# A nanobody interface on the leucine-responsive regulatory protein

The site examined here, on the leucine-responsive regulatory protein of Pseudomonadota, posed a problem of mixed chemistry. Nonpolar side chains from helix and strand lay beside charged residues and open backbone, so a binder had to cover greasy surface without leaving polar groups unpaired.

Target sequence: MMSIDEVDRKLLARLKIDGRASVTTLSGVLGLARGTVQSRLTRLIEARVIKRFTVELNAPEAHDLVCAVMMIEVRGNTANSVQKALQRMPEITSLHRTCGVWDLVVEIETTNLVEFDGILARIRELPGVSNSETCPLLRQIG

Starting nanobody, numbered sequentially along the chain: EVQLVESGGGLVQAGGSLRLSCVASGIDLEKRLMAWYRQPPGNERDWVATIYLDRIEYADSVKGRFTVSRDNAKNTLYLQMNSLEPEDTATYYCWDMNKGIWGQGTLVTVSS

Computed backbone of the complex, before any changes:
Amino acid sequence: MMSIDEVDRKLLARLKIDGRASVTTLSGVLGLARGTVQSRLTRLIEARVIKRFTVELNAPEAHDLVCAVMMIEVRGNTANSVQKALQRMPEITSLHRTCGVWDLVVEIETTNLVEFDGILARIRELPGVSNSETCPLLRQIG
Amino acid sequence: EVQLVESGGGLVQAGGSLRLSCVASGIDLEKRLMAWYRQPPGNERDWVATIYLDRIEYADSVKGRFTVSRDNAKNTLYLQMNSLEPEDTATYYCWDMNKGIWGQGTLVTVSS
Repeated sequence: MMSIDEVDRKLLARLKIDGRASVTTLSGVLGLARGTVQSRLTRLIEARVIKRFTVELNAPEAHDLVCAVMMIEVRGNTANSVQKALQRMPEITSLHRTCGVWDLVVEIETTNLVEFDGILARIRELPGVSNSETCPLLRQIG
Repeated sequence: EVQLVESGGGLVQAGGSLRLSCVASGIDLEKRLMAWYRQPPGNERDWVATIYLDRIEYADSVKGRFTVSRDNAKNTLYLQMNSLEPEDTATYYCWDMNKGIWGQGTLVTVSS
């Protein structure tokens, strides 16, 4: 596992604020040579310390999304295969292992209730899924 | 344990009306994401309508003719079907989307 030093941490912190910051901008802000910034960035991406770049939307369509949390119980040693199948589903925005009665928790985001019903059926049909409970998420309070 | 029991199906003439009921036990229906589906003879189940808190969505084929409602005191979901046509002939099911549980179905036959 690649270790992260203080230079890496400063680079990452700046990218959390501005993911489109250029090598030139990062070099200036951090007081580092451009080659150092490029080398560090490449290493962080290749080591998968940086998983991906993405966008955060503030669009009105976000208010029409169907969002839910789904708790999933899996049989025996099927958790890895179920987990892998869930990771391939773009409607799943988050996946965690849990402790207790449930084994997995996913967050689901779809554009309408029909698609939402469809993804629930697909998840429930995965080999090894023995039980599930889905909780739609209402308006965010905090 | 969750159980859903549909009733109210039967034979009706074209242009007529029926009200289907889905009585739930083991859950508080007010808090559930529920749907109506129908299965025409020899065909796949078709989505009819979904109710999610105060949001109700309908399939285009039934908009304006079918209405979903809920009676929380009786823990019952309703489907009011008006202006029925022979194409509405099907077994109608209620569906608890939270848990993935179907009712047993109730047959609606619309004669011409």

All structures and binding effects were evaluated in silico, and none was measured. Each design was built from, and compared with, the best one so far, called the working design.

At the outset, the binder's CDR2 covered target Leu113, Pro136 and Leu138. Binder Tyr37 and Trp95 hydrogen-bonded to target Asp117, while CDR3 reached Phe116, Arg124, Glu133 and Thr134.

## CDR2 and the surface around target Leu113

Thr50→Gly yielded a binder predicted to grip the target far more firmly, and it became the working design. Thr50, in CDR2, had rested against target Leu113, which glycine hardly reached. However, framework Trp47 now settled against target Leu113 and Asp117, and binder Arg55 hydrogen-bonded to the backbone of target Thr111. Removing the branched side chain probably let its neighbours approach more closely.

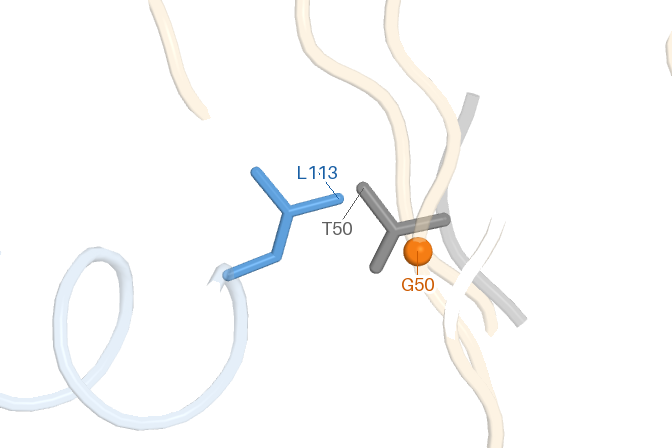
Thr50→Gly beside target Leu113, with the old side chain in gray, the new one in orange and the target in blue. The close-ups each come from a single predicted structure, whose polar contacts are dashed; the description keeps to bonds found in a majority of the models.

In the Glu57→Asp/Trp95→Asp/Gly100→Tyr design, the modelled interaction was greatly weakened. In CDR2, Asp57 kept glutamate's contact and backbone hydrogen bond with target Leu113 but no longer lay against Asn112. In CDR3, Asp95 gave up tryptophan's hydrogen bond to target Asp117, a like charge it might repel, while Tyr100 leaned on target Arg124. Binder Lys99 also lost its salt bridge to target Glu133. No single swap could be blamed.

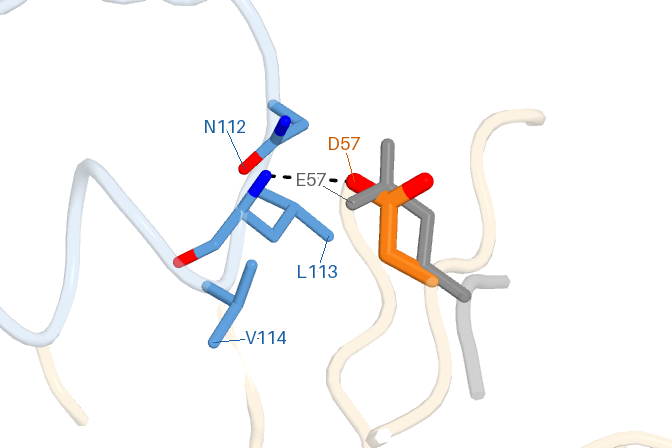
Glu57→Asp with target Asn112, Leu113 and Val114.

One would expect the Glu57→Arg design to bind much more weakly than the working design. It had no reliable pose, so its contacts could not be read. Glu57 had sat near the start of a target helix, where backbone amides often favor a negative charge, and arginine plausibly clashed with that preference.

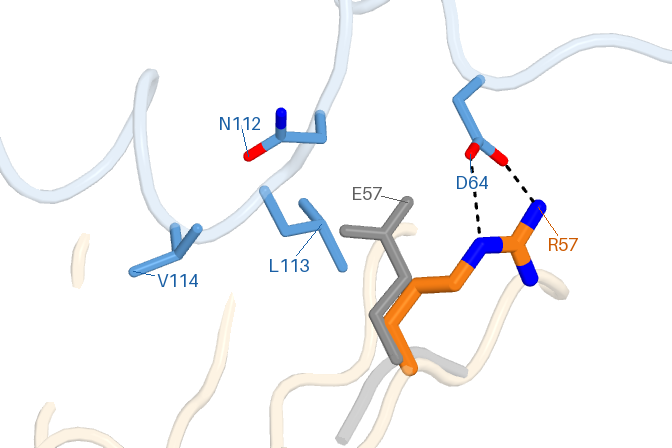
Glu57→Arg near target Asp64, Asn112, Leu113 and Val114.

Tyr52→Val was evaluated for its effect on binding, and the computed call was neutral, so tyrosine stayed. Its ring in CDR2 had covered target Pro136 and Leu138, whereas valine only brushed these and Leu113. The ring's contacts apparently added little net benefit in this setting.

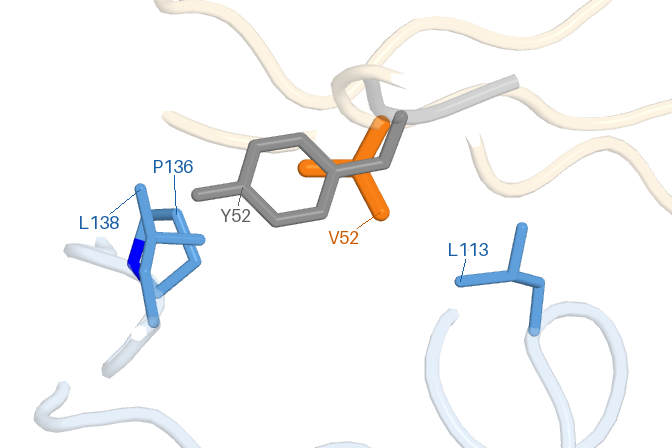
Tyr52→Val among target Leu113, Pro136 and Leu138.

Arg55→Leu gave a binder predicted to hold the target less firmly. Arginine had reached from CDR2 to hydrogen-bond with the backbone of target Asp64 and Thr111. Leucine offered only nonpolar contact with target Leu113, presumably a poor exchange for a long donor able to pair with loop carbonyls.

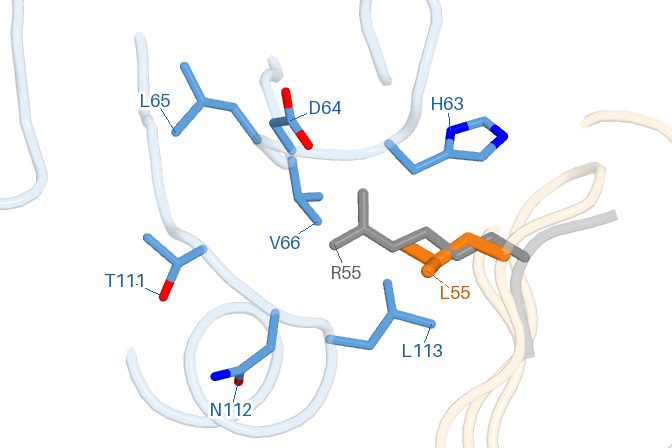
Arg55→Leu near target Asp64, Thr111 and Leu113.

## The three loops and the target's strands

In the Arg32→Gly/Leu53→Phe/Lys99→Gly design, the modelled interaction was strengthened, and all three swaps were carried forward. Position 32 in CDR1 had no stable contact before or after, and Phe53 lay on target Leu138 as leucine had. Gly99 abandoned the salt bridge to target Glu133 and merely grazed Arg124. Elsewhere, binder Trp95 and Asn98 gained packing on target Asp117 and Thr134, respectively, although Trp47, Arg55 and Asn98 each gave up a contact. The gain could not be assigned to one swap, but the salt bridge was evidently dispensable.

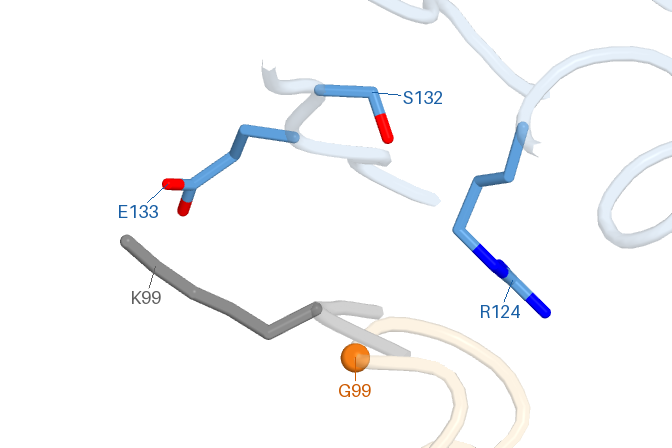
Lys99→Gly with target Arg124, Ser132 and Glu133.

The Leu29→Ile design would be expected to bind about as tightly as the working design, which remained unchanged. Neither isomer at this CDR1 position made lasting contact with the target, consistent with the lack of effect.

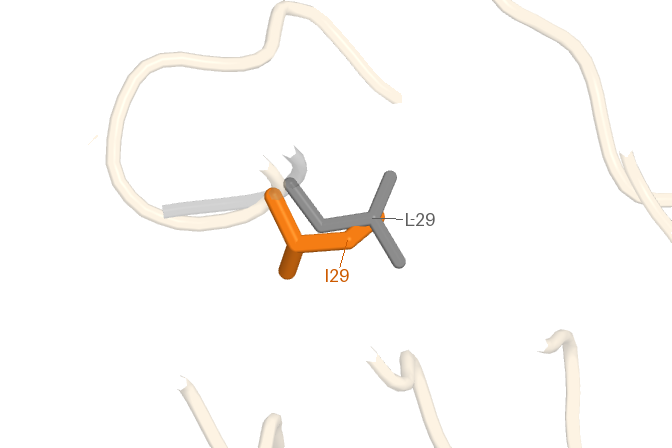
Leu29→Ile, with no target residue close enough to be drawn.

Tyr52→Val was evaluated again in the new background, and the computed call was favorable, making this the working design. Tyrosine had spread across target Val66, Leu113, Pro136 and Leu138, while valine fitted against Leu113 and Pro136 alone. Binder Arg55 took over Val66, Met97 met target Phe116, and Asn98 hydrogen-bonded to target Glu133, though Trp95 lost its packing on Asp117. The smaller side chain may have permitted a better overall fit. Since the same swap had been neutral earlier, its value appeared to depend on the surrounding residues.

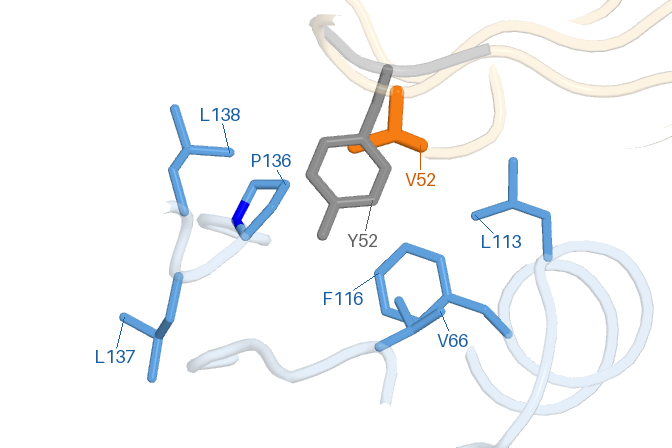
Tyr52→Val with target Val66, Leu113, Pro136 and Leu138.

Leu33→Pro/Ile51→Leu/Glu57→Gln produced a binder with a far looser predicted grip. In CDR1, Pro33 kept target Pro136 but traded Thr134 for Phe116. Position 51 remained marginal to target Leu113, and Gln57 reproduced glutamate's contacts without its charge. Binder Arg55 lost its packing on target Val66 and Leu113, and Asn98 its bond to Glu133. The lost charge or a proline-constrained loop might have been responsible, but the swaps were not separated.

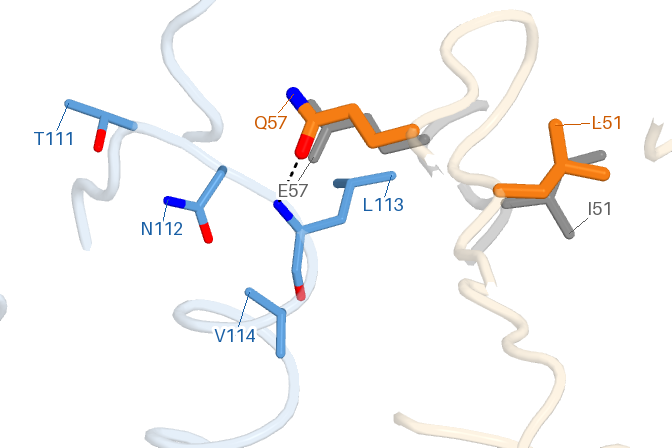
Glu57→Gln and Ile51→Leu near target Thr111, Asn112, Leu113 and Val114.

## CDR3, CDR2 and their polar surroundings

In the Asn98→Arg design, the computed interaction was weakened. From CDR3, asparagine had hydrogen-bonded to target Glu133 and the backbone of Thr134 while nestling against the latter. Arginine only skimmed target Arg124, Thr134 and Pro136, and formed no salt bridge with Glu133. A compact amide seemed better matched to this strand.

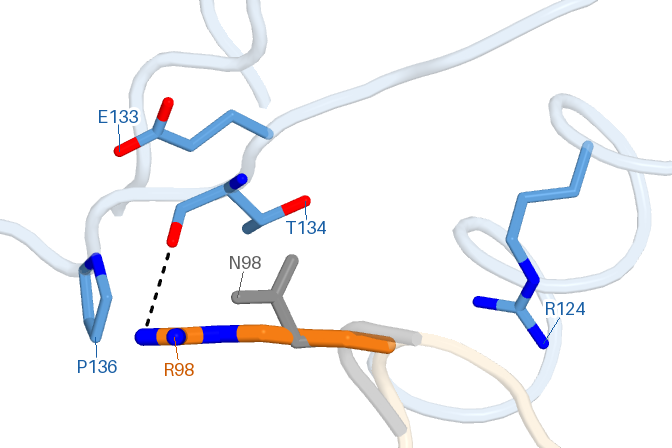
Asn98→Arg with target Arg124, Glu133, Thr134 and Pro136.

One would expect the Phe53→Asp design to bind roughly as tightly as the working design, and phenylalanine was retained. Both residues lay against target Leu138. Tolerance of so different a side chain suggested a peripheral, partly exposed contact.

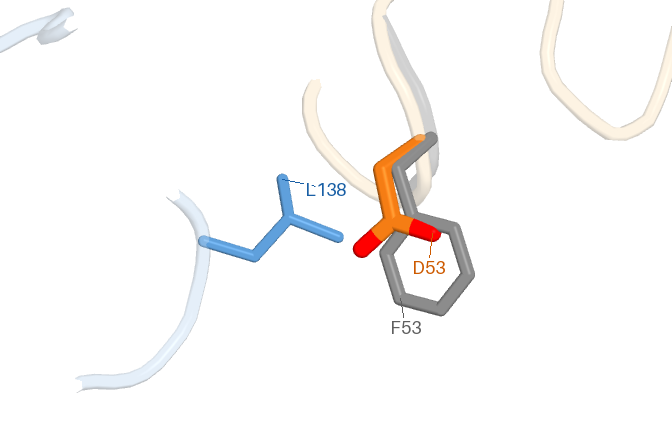
Phe53→Asp beside target Leu138.

Gly100→Asp was assessed next, and the predicted effect was strongly unfavorable. Glycine had scarcely reached target Arg124. Aspartate pressed against it without forming a salt bridge, and binder Asn98 lost its hydrogen bond to target Glu133. A side chain here may have disturbed a CDR3 conformation that needed glycine, a reading also compatible with the earlier Tyr100 design.

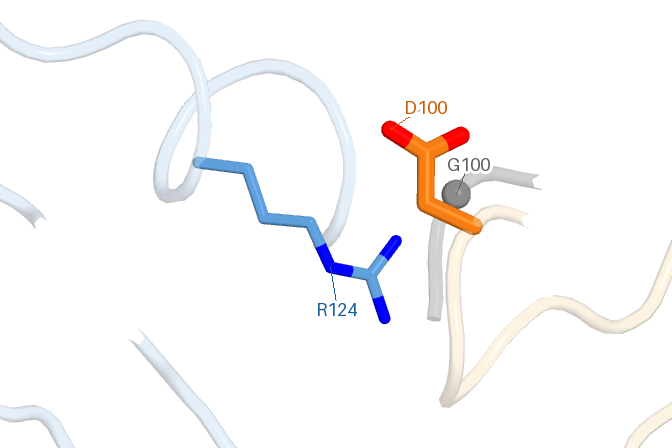
Gly100→Asp beside target Arg124.

Glu57→Tyr yielded a binder modelled to grip the target far less firmly. The ring still touched target Leu113 but lost the hydrogen bond to its backbone and the contact with Asn112. Binder Arg55 also released the backbone of target Asp64 and Leu65. New packing by binder Trp95 and Met97 apparently could not offset these polar losses.

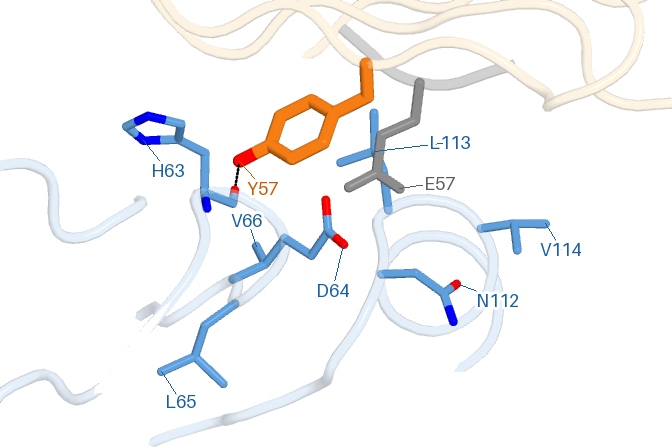
Glu57→Tyr near target Asp64, Leu65, Asn112 and Leu113.

In the Asn98→Thr design, the predicted interaction was weakened. Threonine made only glancing contact with target Arg124 and Thr134, retaining none of asparagine's hydrogen bonds, and binder Leu33 slipped off Thr134. Together with the arginine result, this suggested that the amide's reach and geometry mattered more than polarity alone.

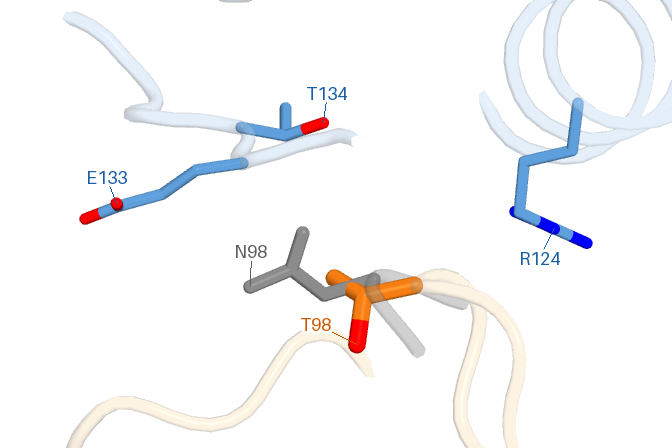
Asn98→Thr with target Arg124, Glu133 and Thr134.

The Glu57→Lys design would be expected to bind much more weakly. As with arginine, no dependable pose emerged. Every design that replaced Glu57 fared far worse, suggesting a need for both its charge and its length, although aspartate and glutamine were tested only alongside other swaps.

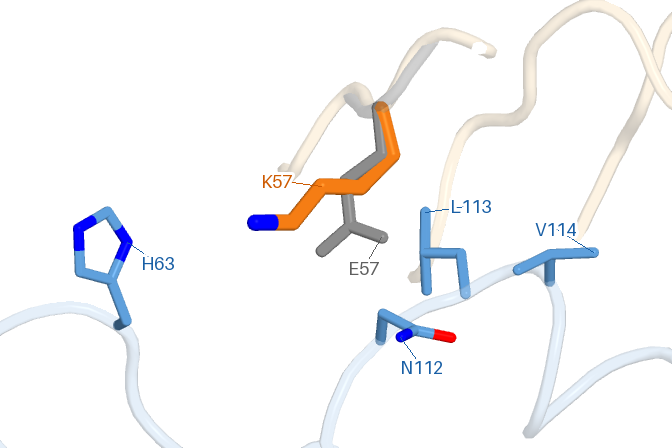
Glu57→Lys laid onto the earlier design's pose, near target His63, Asn112, Leu113 and Val114.

## What the site asked of a binder

The best design carried Arg32→Gly/Thr50→Gly/Tyr52→Val/Leu53→Phe/Lys99→Gly. Its interface was modelled with confidence, and it was predicted to bind far better than the starting nanobody.

Final sequence: EVQLVESGGGLVQAGGSLRLSCVASGIDLEKGLMAWYRQPPGNERDWVAGIVFDRIEYADSVKGRFTVSRDNAKNTLYLQMNSLEPEDTATYYCWDMNGGIWGQGTLVTVSS

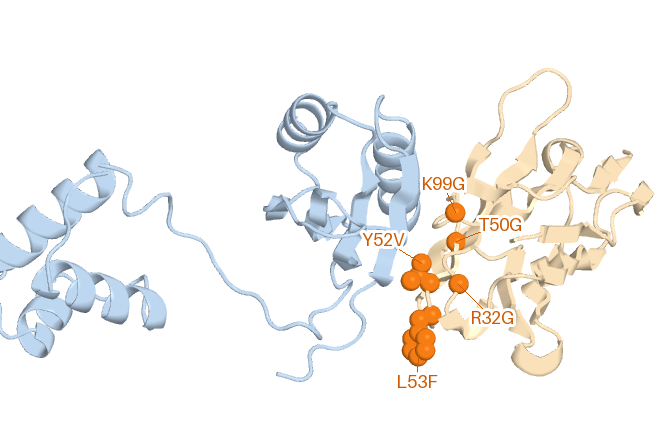
The final complex, with the target in pale blue, the binder in pale orange and the side chains that differ from the start as orange spheres.

The predictions favored small binder residues over the nonpolar patch around target Leu113, with glycine at 50 and, in the later background, valine at 52. They also favored precise polar partners: Glu57 at the backbone of target Leu113, Arg55 along that of Asp64, Leu65 and Thr111, and Asn98 against Glu133 and Thr134. Binder Tyr37, Trp47 and Trp95 hydrogen-bonded to target Asp117, while Leu33 and Met97 covered Pro136 and Phe116, respectively, though none was varied alone.

Binder positions 29 and 53 tolerated the swaps tried, and no salt bridge from 99 was required. The predictions argued against positive or aromatic residues at 57, a nonpolar replacement for Arg55, loss of the amide at 98, and adding a side chain, particularly aspartate, at Gly100.